Scientist: The target is a SnoaL-like domain-containing protein from unclassified Chloroflexota: MSMTPSPEIKATMLEFYRRVLAGEAEAANDLISRHPETVFIGSAGEWVDDQETLRSGTLPAGEGLLVGPAPVAFERGGIGWFADQPTWLFADGSKAEMRMSAVLVRDDPGWRIVHTHLSVAVPDDQCVMLQRRWKHGIPTDFAAGQPAS

The starting minibinder is: GSNKKKGMALAKKAMALVNKGTLDDVEEIFSLMQQAIDLIEDPQDREYGQDLLDQIKAAYKSGKTSPKSIINQLQFALEQLQKIFA

This is the structural model for those sequences.
Amino acid sequence: MSMTPSPEIKATMLEFYRRVLAGEAEAANDLISRHPETVFIGSAGEWVDDQETLRSGTLPAGEGLLVGPAPVAFERGGIGWFADQPTWLFADGSKAEMRMSAVLVRDDPGWRIVHTHLSVAVPDDQCVMLQRRWKHGIPTDFAAGQPAS
Amino acid sequence: GSNKKKGMALAKKAMALVNKGTLDDVEEIFSLMQQAIDLIEDPQDREYGQDLLDQIKAAYKSGKTSPKSIINQLQFALEQLQKIFA
């Protein structure tokens, strides 16, 4: 199998990060595929699978992702994938370590994102704690904060 | 001295300029960061530093990212550079 490193996919994802963090929403949306099966999965329970919603979201100014230390990007034919451990920068300067997975398709003249999954790394013992609460009907404690986007 | 000592000094000088809280010295900050990155011996660490600097430069040149956001990004990147040179 001839999987090839893809500097182009890496550049596309880093440009997506930049556009989002800069608040360039329309320009960031230009990197999202118009394929009807496009799905973006966010870290706060978001499951966004419809083009209007994908293109209508906003984030607070100065929030978004900075590239991690070892992003990987590969392609084979007209499909490729990207993985990264970026840092989410909040507007007040606080930070969270994230994990990004993305799938891209070739849509000349470049690549377009058909799938993202952004997550926070949760230690196993905390995952087990959540599973035990759910099994016992104890609600998840998402008090004042709510999923945005 | 060693490249680690030189790199740490460059990163700390850039951080001191960032901590003034304005972007008046932004071109000097970018120059100091590039000099530090050029001293990184590990290719993967050097690429990481370069990726961060390139992302921040592009955000700055866009004219659409607030000065506070650029400062926050620079502070993060310089913390990463200091960890590399530690």

How does it sit?

Colleague: Binder helix 3 runs past target K10, L14, R18 and L65 to P69, while helix 4 meets target L21, L66 and T87 to K95. All structures and binding effects here are predictions, not experimental findings.

Scientist: The first candidate makes the binder replacements T65V and Q73Y. T65 grazes target A22, and Q73 rests on L21. Does it outperform the start?

Colleague: It is predicted to, and becomes the parent. V65 touches target G62, while Y73 contacts L21, G62 and L89 and hydrogen-bonds to the G62 backbone. The ring may cover the leucines better, but neither replacement is isolated.

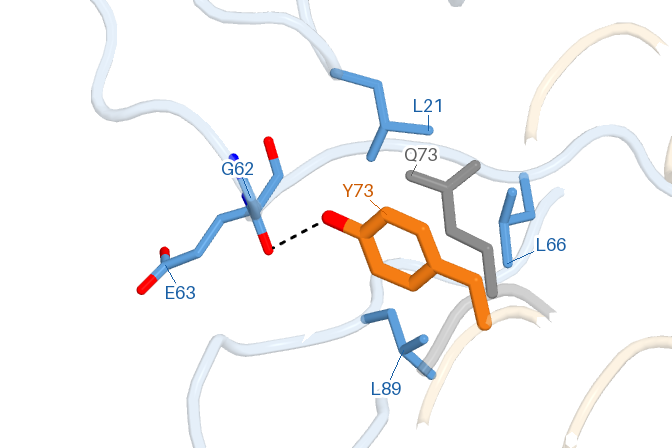
Q73Y by target L21, G62, E63, L66 and L89, with the old side chain gray, the new orange and target residues blue. These views use one predicted model apiece and draw its polar contacts as dashes; a bond that most other predictions lack is treated as absent in the text.

Scientist: Binder D51 forms a salt bridge with target K10 and touches L14. How does D51N compare?

Colleague: It is predicted to bind more tightly, so it carries forward. N51 only brushes target L14 and V67, but binder L52 gains L66 and V67, and Q55 gains L21. A neutral amide may suit these nonpolar surroundings enough to outweigh the salt bridge.

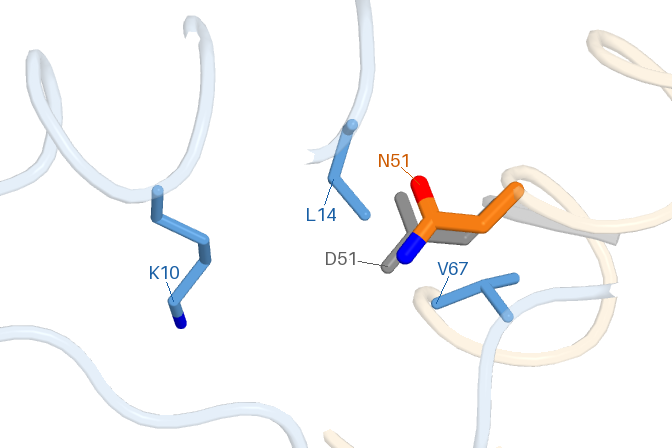
D51N by target K10, L14 and V67.

Scientist: Binder L52 lies against target L66 and V67, and F76 against L66, T87, L89 and K95. Does L52D with F76L bind more tightly?

Colleague: No, predicted binding is far weaker, with no reliable placement. Burying a charge and removing a ring could each disrupt packing around target L66.

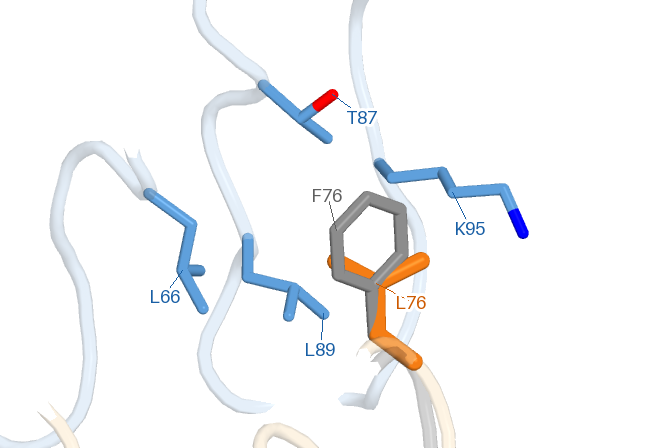
F76L, overlaid on the parent's pose, by target L66, T87, L89 and K95.

Scientist: Take Y48F with N51D. Binder Y48 rests on target G68 and P69, and N51 skims L14 and V67. Does this beat the parent?

Colleague: It falls far short in the predictions. F48 keeps those contacts and D51 regains target K10, but binder I56 leaves L66 and A59 leaves L21. The returning charge plausibly hurts, though the missing hydroxyl may contribute.

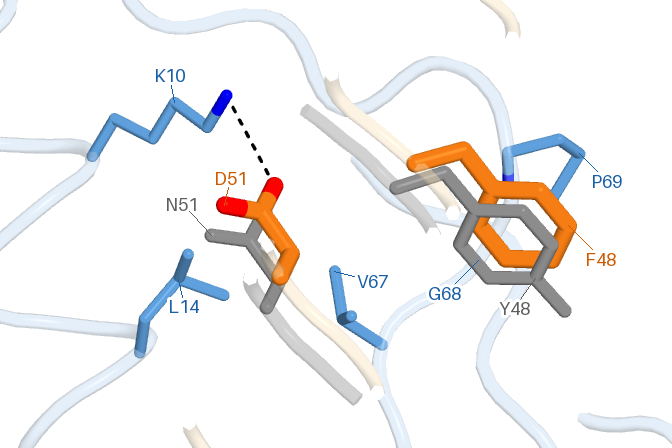
Y48F and N51D by target K10, L14, V67, G68 and P69.

Scientist: Binder A59 touches target L21, and F76 covers L66, T87, L89 and K95. How does A59L with F76Y fare?

Colleague: Its expected binding is much weaker. L59 adds target A22, and Y76 hydrogen-bonds to T87 but loses L89. Binder L52 and I56 leave L66, and Q55 leaves L21, so added bulk may lift helix 3.

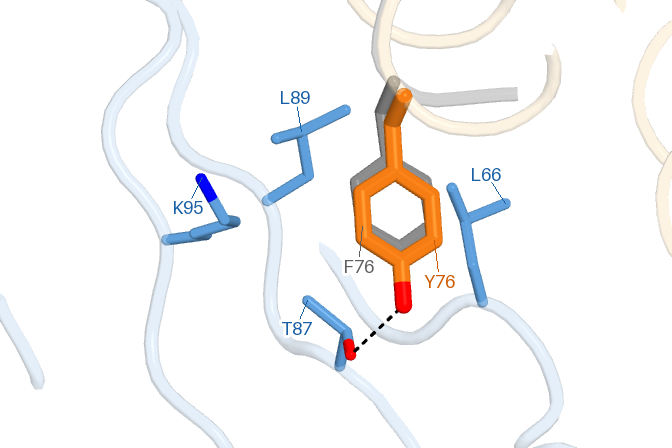
F76Y by target L66, T87, L89 and K95.

Scientist: Binder L52 contacts target L66 and V67. Y73 contacts L21, L66 and L89 and bonds to the G62 and E63 backbone. Is L52E with Y73D tighter?

Colleague: No, it is predicted to be far weaker, and no dependable arrangement emerges. Both put carboxylates against hydrophobic surface, probably at a high cost in lost hydration.

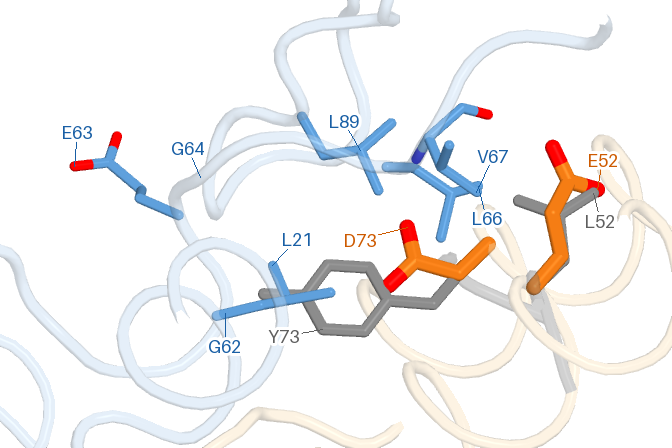
Y73D and L52E by target L21, G62, E63, L66, V67 and L89.

Scientist: Binder I56 sits against target L66. Does I56H outperform the parent?

Colleague: It is predicted to do far worse. H56 still touches L66, but binder L52 loses L66 and V67, and Q55 loses L21, despite gains at N51 and V65. The polar ring seems to unsettle its neighbours.

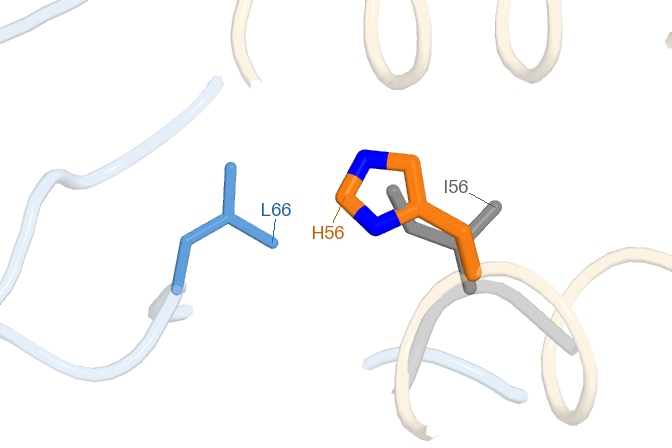
I56H by target L66.

Scientist: Binder Q55 hydrogen-bonds to the backbone of target Y17, L65 and V67 and touches L21. How does Q55W compare?

Colleague: Computed binding is much weaker. W55 lies against target L14, Y17, R18 and V67, but the hydrogen bonds vanish, and binder L52, I56 and A59 lose contacts. Bulk apparently cannot replace an amide that both donates and accepts hydrogen bonds.

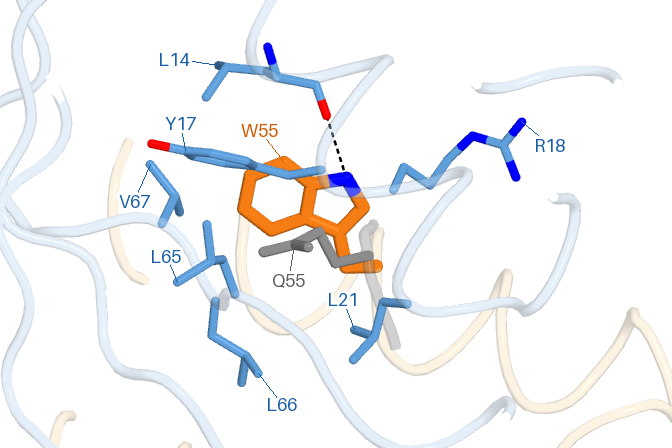
Q55W by target L14, Y17, R18, L21, L65, L66 and V67.

Scientist: Binder S62 touches target A22 and bonds to its backbone, and K64 forms a salt bridge with E24. Is S62L with K64R tighter?

Colleague: No, predicted binding is weaker. L62 touches target A22 and E24 without the hydrogen bond, and R64 pairs with E26 instead. Binder I56 and A59 lose their leucine contacts, suggesting a shift that either replacement could cause.

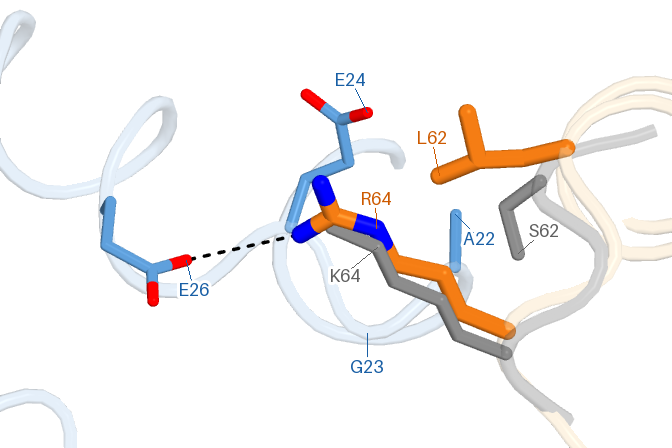
K64R and S62L by target A22, G23, E24 and E26.

Scientist: Binder N72 bonds to the backbone of target A91 and touches G93. Does N72R beat the parent?

Colleague: Yes, in the predictions, and it becomes the parent. R72 touches target A91 and bonds to the backbone of G62 and F90, while binder S69 and Y73 give up their G62 bonds. Arginine's reach and multiple donors probably let it bridge these segments.

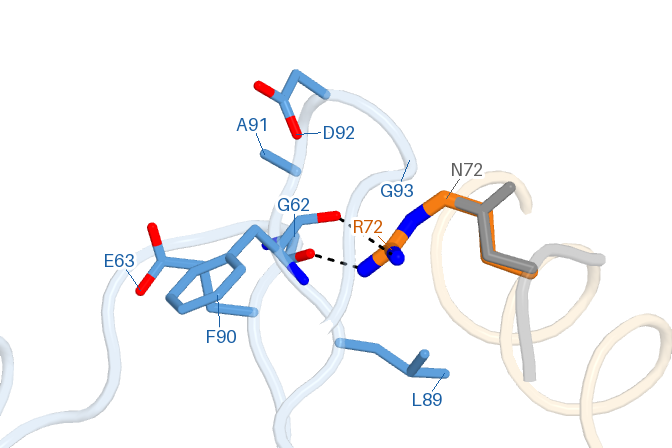
N72R by target G62, F90, A91 and G93.

Scientist: Binder Y48 covers target G68 and P69, and F76 covers L66, T87, L89 and K95. How does Y48E with F76M fare?

Colleague: It is expected to bind far more weakly, with no trustworthy placement. Flexible side chains may poorly replace flat rings here, though their effects cannot be separated.

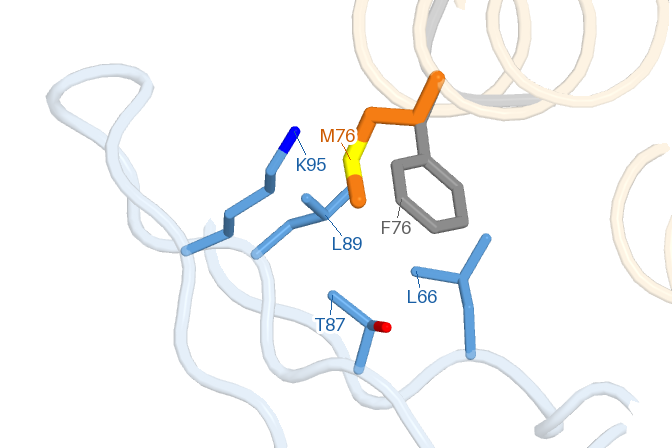
F76M, overlaid on the parent's pose, by target L66, T87, L89 and K95.

Scientist: Is Y48W with S69G tighter? Binder Y48 rests on target G68 and P69, and S69 just brushes G62.

Colleague: No, modelled binding is far weaker. W48 adds contact and a backbone bond with target V67, G69 makes no lasting contact, and binder Q55 loses Y17 and R18. The larger ring may displace helix 3, or glycine may loosen helix 4.

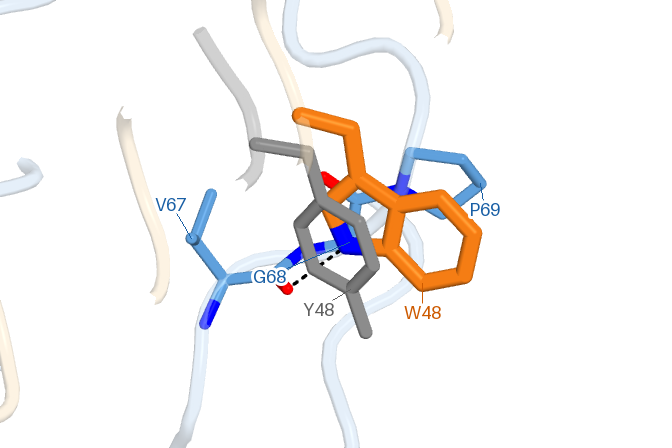
Y48W by target V67, G68 and P69.

Scientist: Does F76Y alone outperform the parent? Binder F76 still meets target L66, T87, L89 and K95.

Colleague: The two are predicted to be on par, so the parent stays. Y76 keeps all but K95 and hydrogen-bonds to T87. The ring seems to matter more than the hydroxyl. This points toward A59L in the earlier pair, although that parent lacked R72.

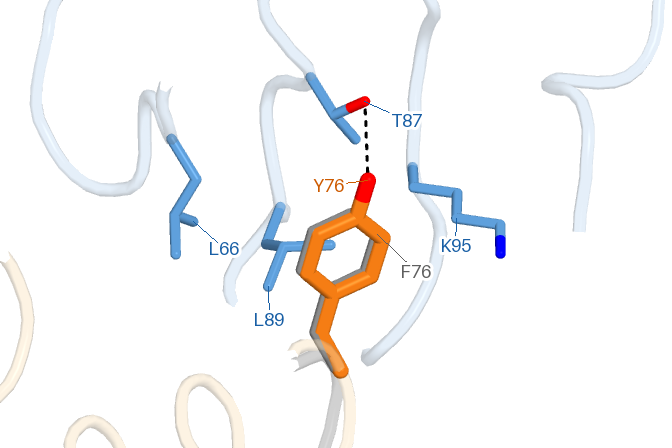
F76Y by target L66, T87, L89 and K95.

Scientist: Binder S69 grazes target G62. How does S69K compare?

Colleague: Predicted binding is about the same, and the parent stays. K69 bonds to the G62 backbone, while binder R72 loses both backbone bonds and F76 loses K95. The gains and losses may cancel.

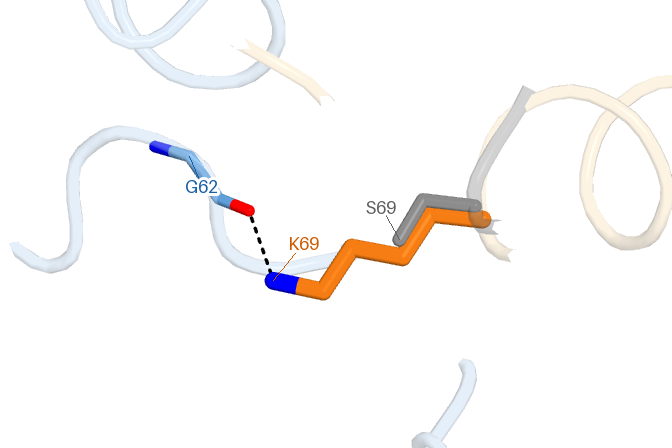
S69K by target G62.

Scientist: Binder E47 forms a salt bridge with target K10. Is E47S tighter?

Colleague: No, expected binding is essentially unchanged, so it is not kept. S47 has no persistent target contact, suggesting that this salt bridge adds little.

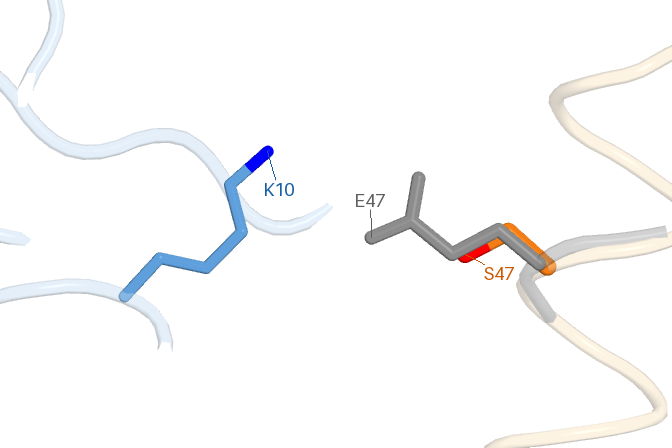
E47S by target K10.

Scientist: Binder Q44 touches target A70. Q55 bonds to the Y17, L65 and V67 backbone and contacts Y17, R18, L21 and L66. Does Q44L with Q55V beat the parent?

Colleague: It is predicted to fall far behind. L44 grazes target P69, V55 hardly reaches L21 and L66, and binder L52 loses L66 and V67. Losing the Q55 hydrogen bonds is the likelier cause, as with tryptophan, though Q44L may contribute.

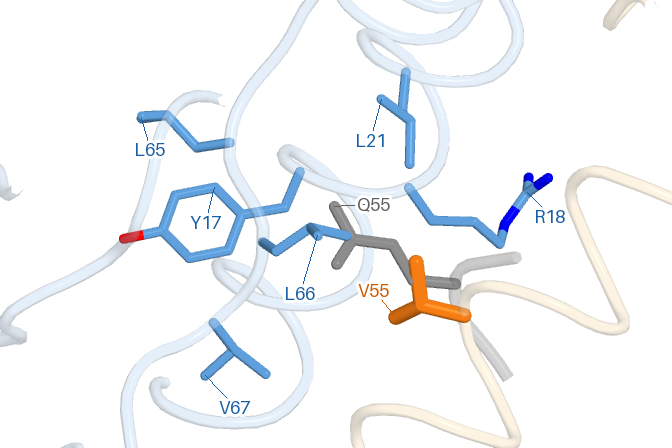
Q55V by target Y17, R18, L21, L65, L66 and V67.

Scientist: Which design comes out best?

Colleague: The one carrying D51N, T65V, N72R and Q73Y, predicted to bind far better than the start through a confidently modelled interface: GSNKKKGMALAKKAMALVNKGTLDDVEEIFSLMQQAIDLIEDPQDREYGQNLLDQIKAAYKSGKVSPKSIIRYLQFALEQLQKIFA

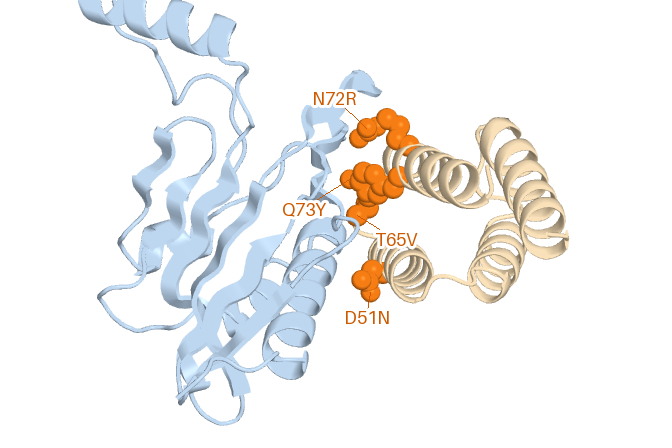
The final complex, with the target pale blue, the binder pale orange and side chains differing from the start as orange spheres.

Scientist: What does this target want from a binder?

Colleague: The predictions favor covering target L21, L66, V67 and L89 with binder L52, I56, a small A59 and rings at 73 and 76, where either phenylalanine or tyrosine serves. They favor hydrogen bonds to the target backbone from binder Q55 and R72, and neutral asparagine at 51. Binder Y48, S62 and K64 look worth keeping, though they change only in paired replacements, while 47 tolerates serine and 69 lysine. The predictions argue against histidine at 56, tryptophan at 55 and aspartate at 51 and, less certainly, against acids at 52 or 73, bulk at 59 and losing the ring at 76.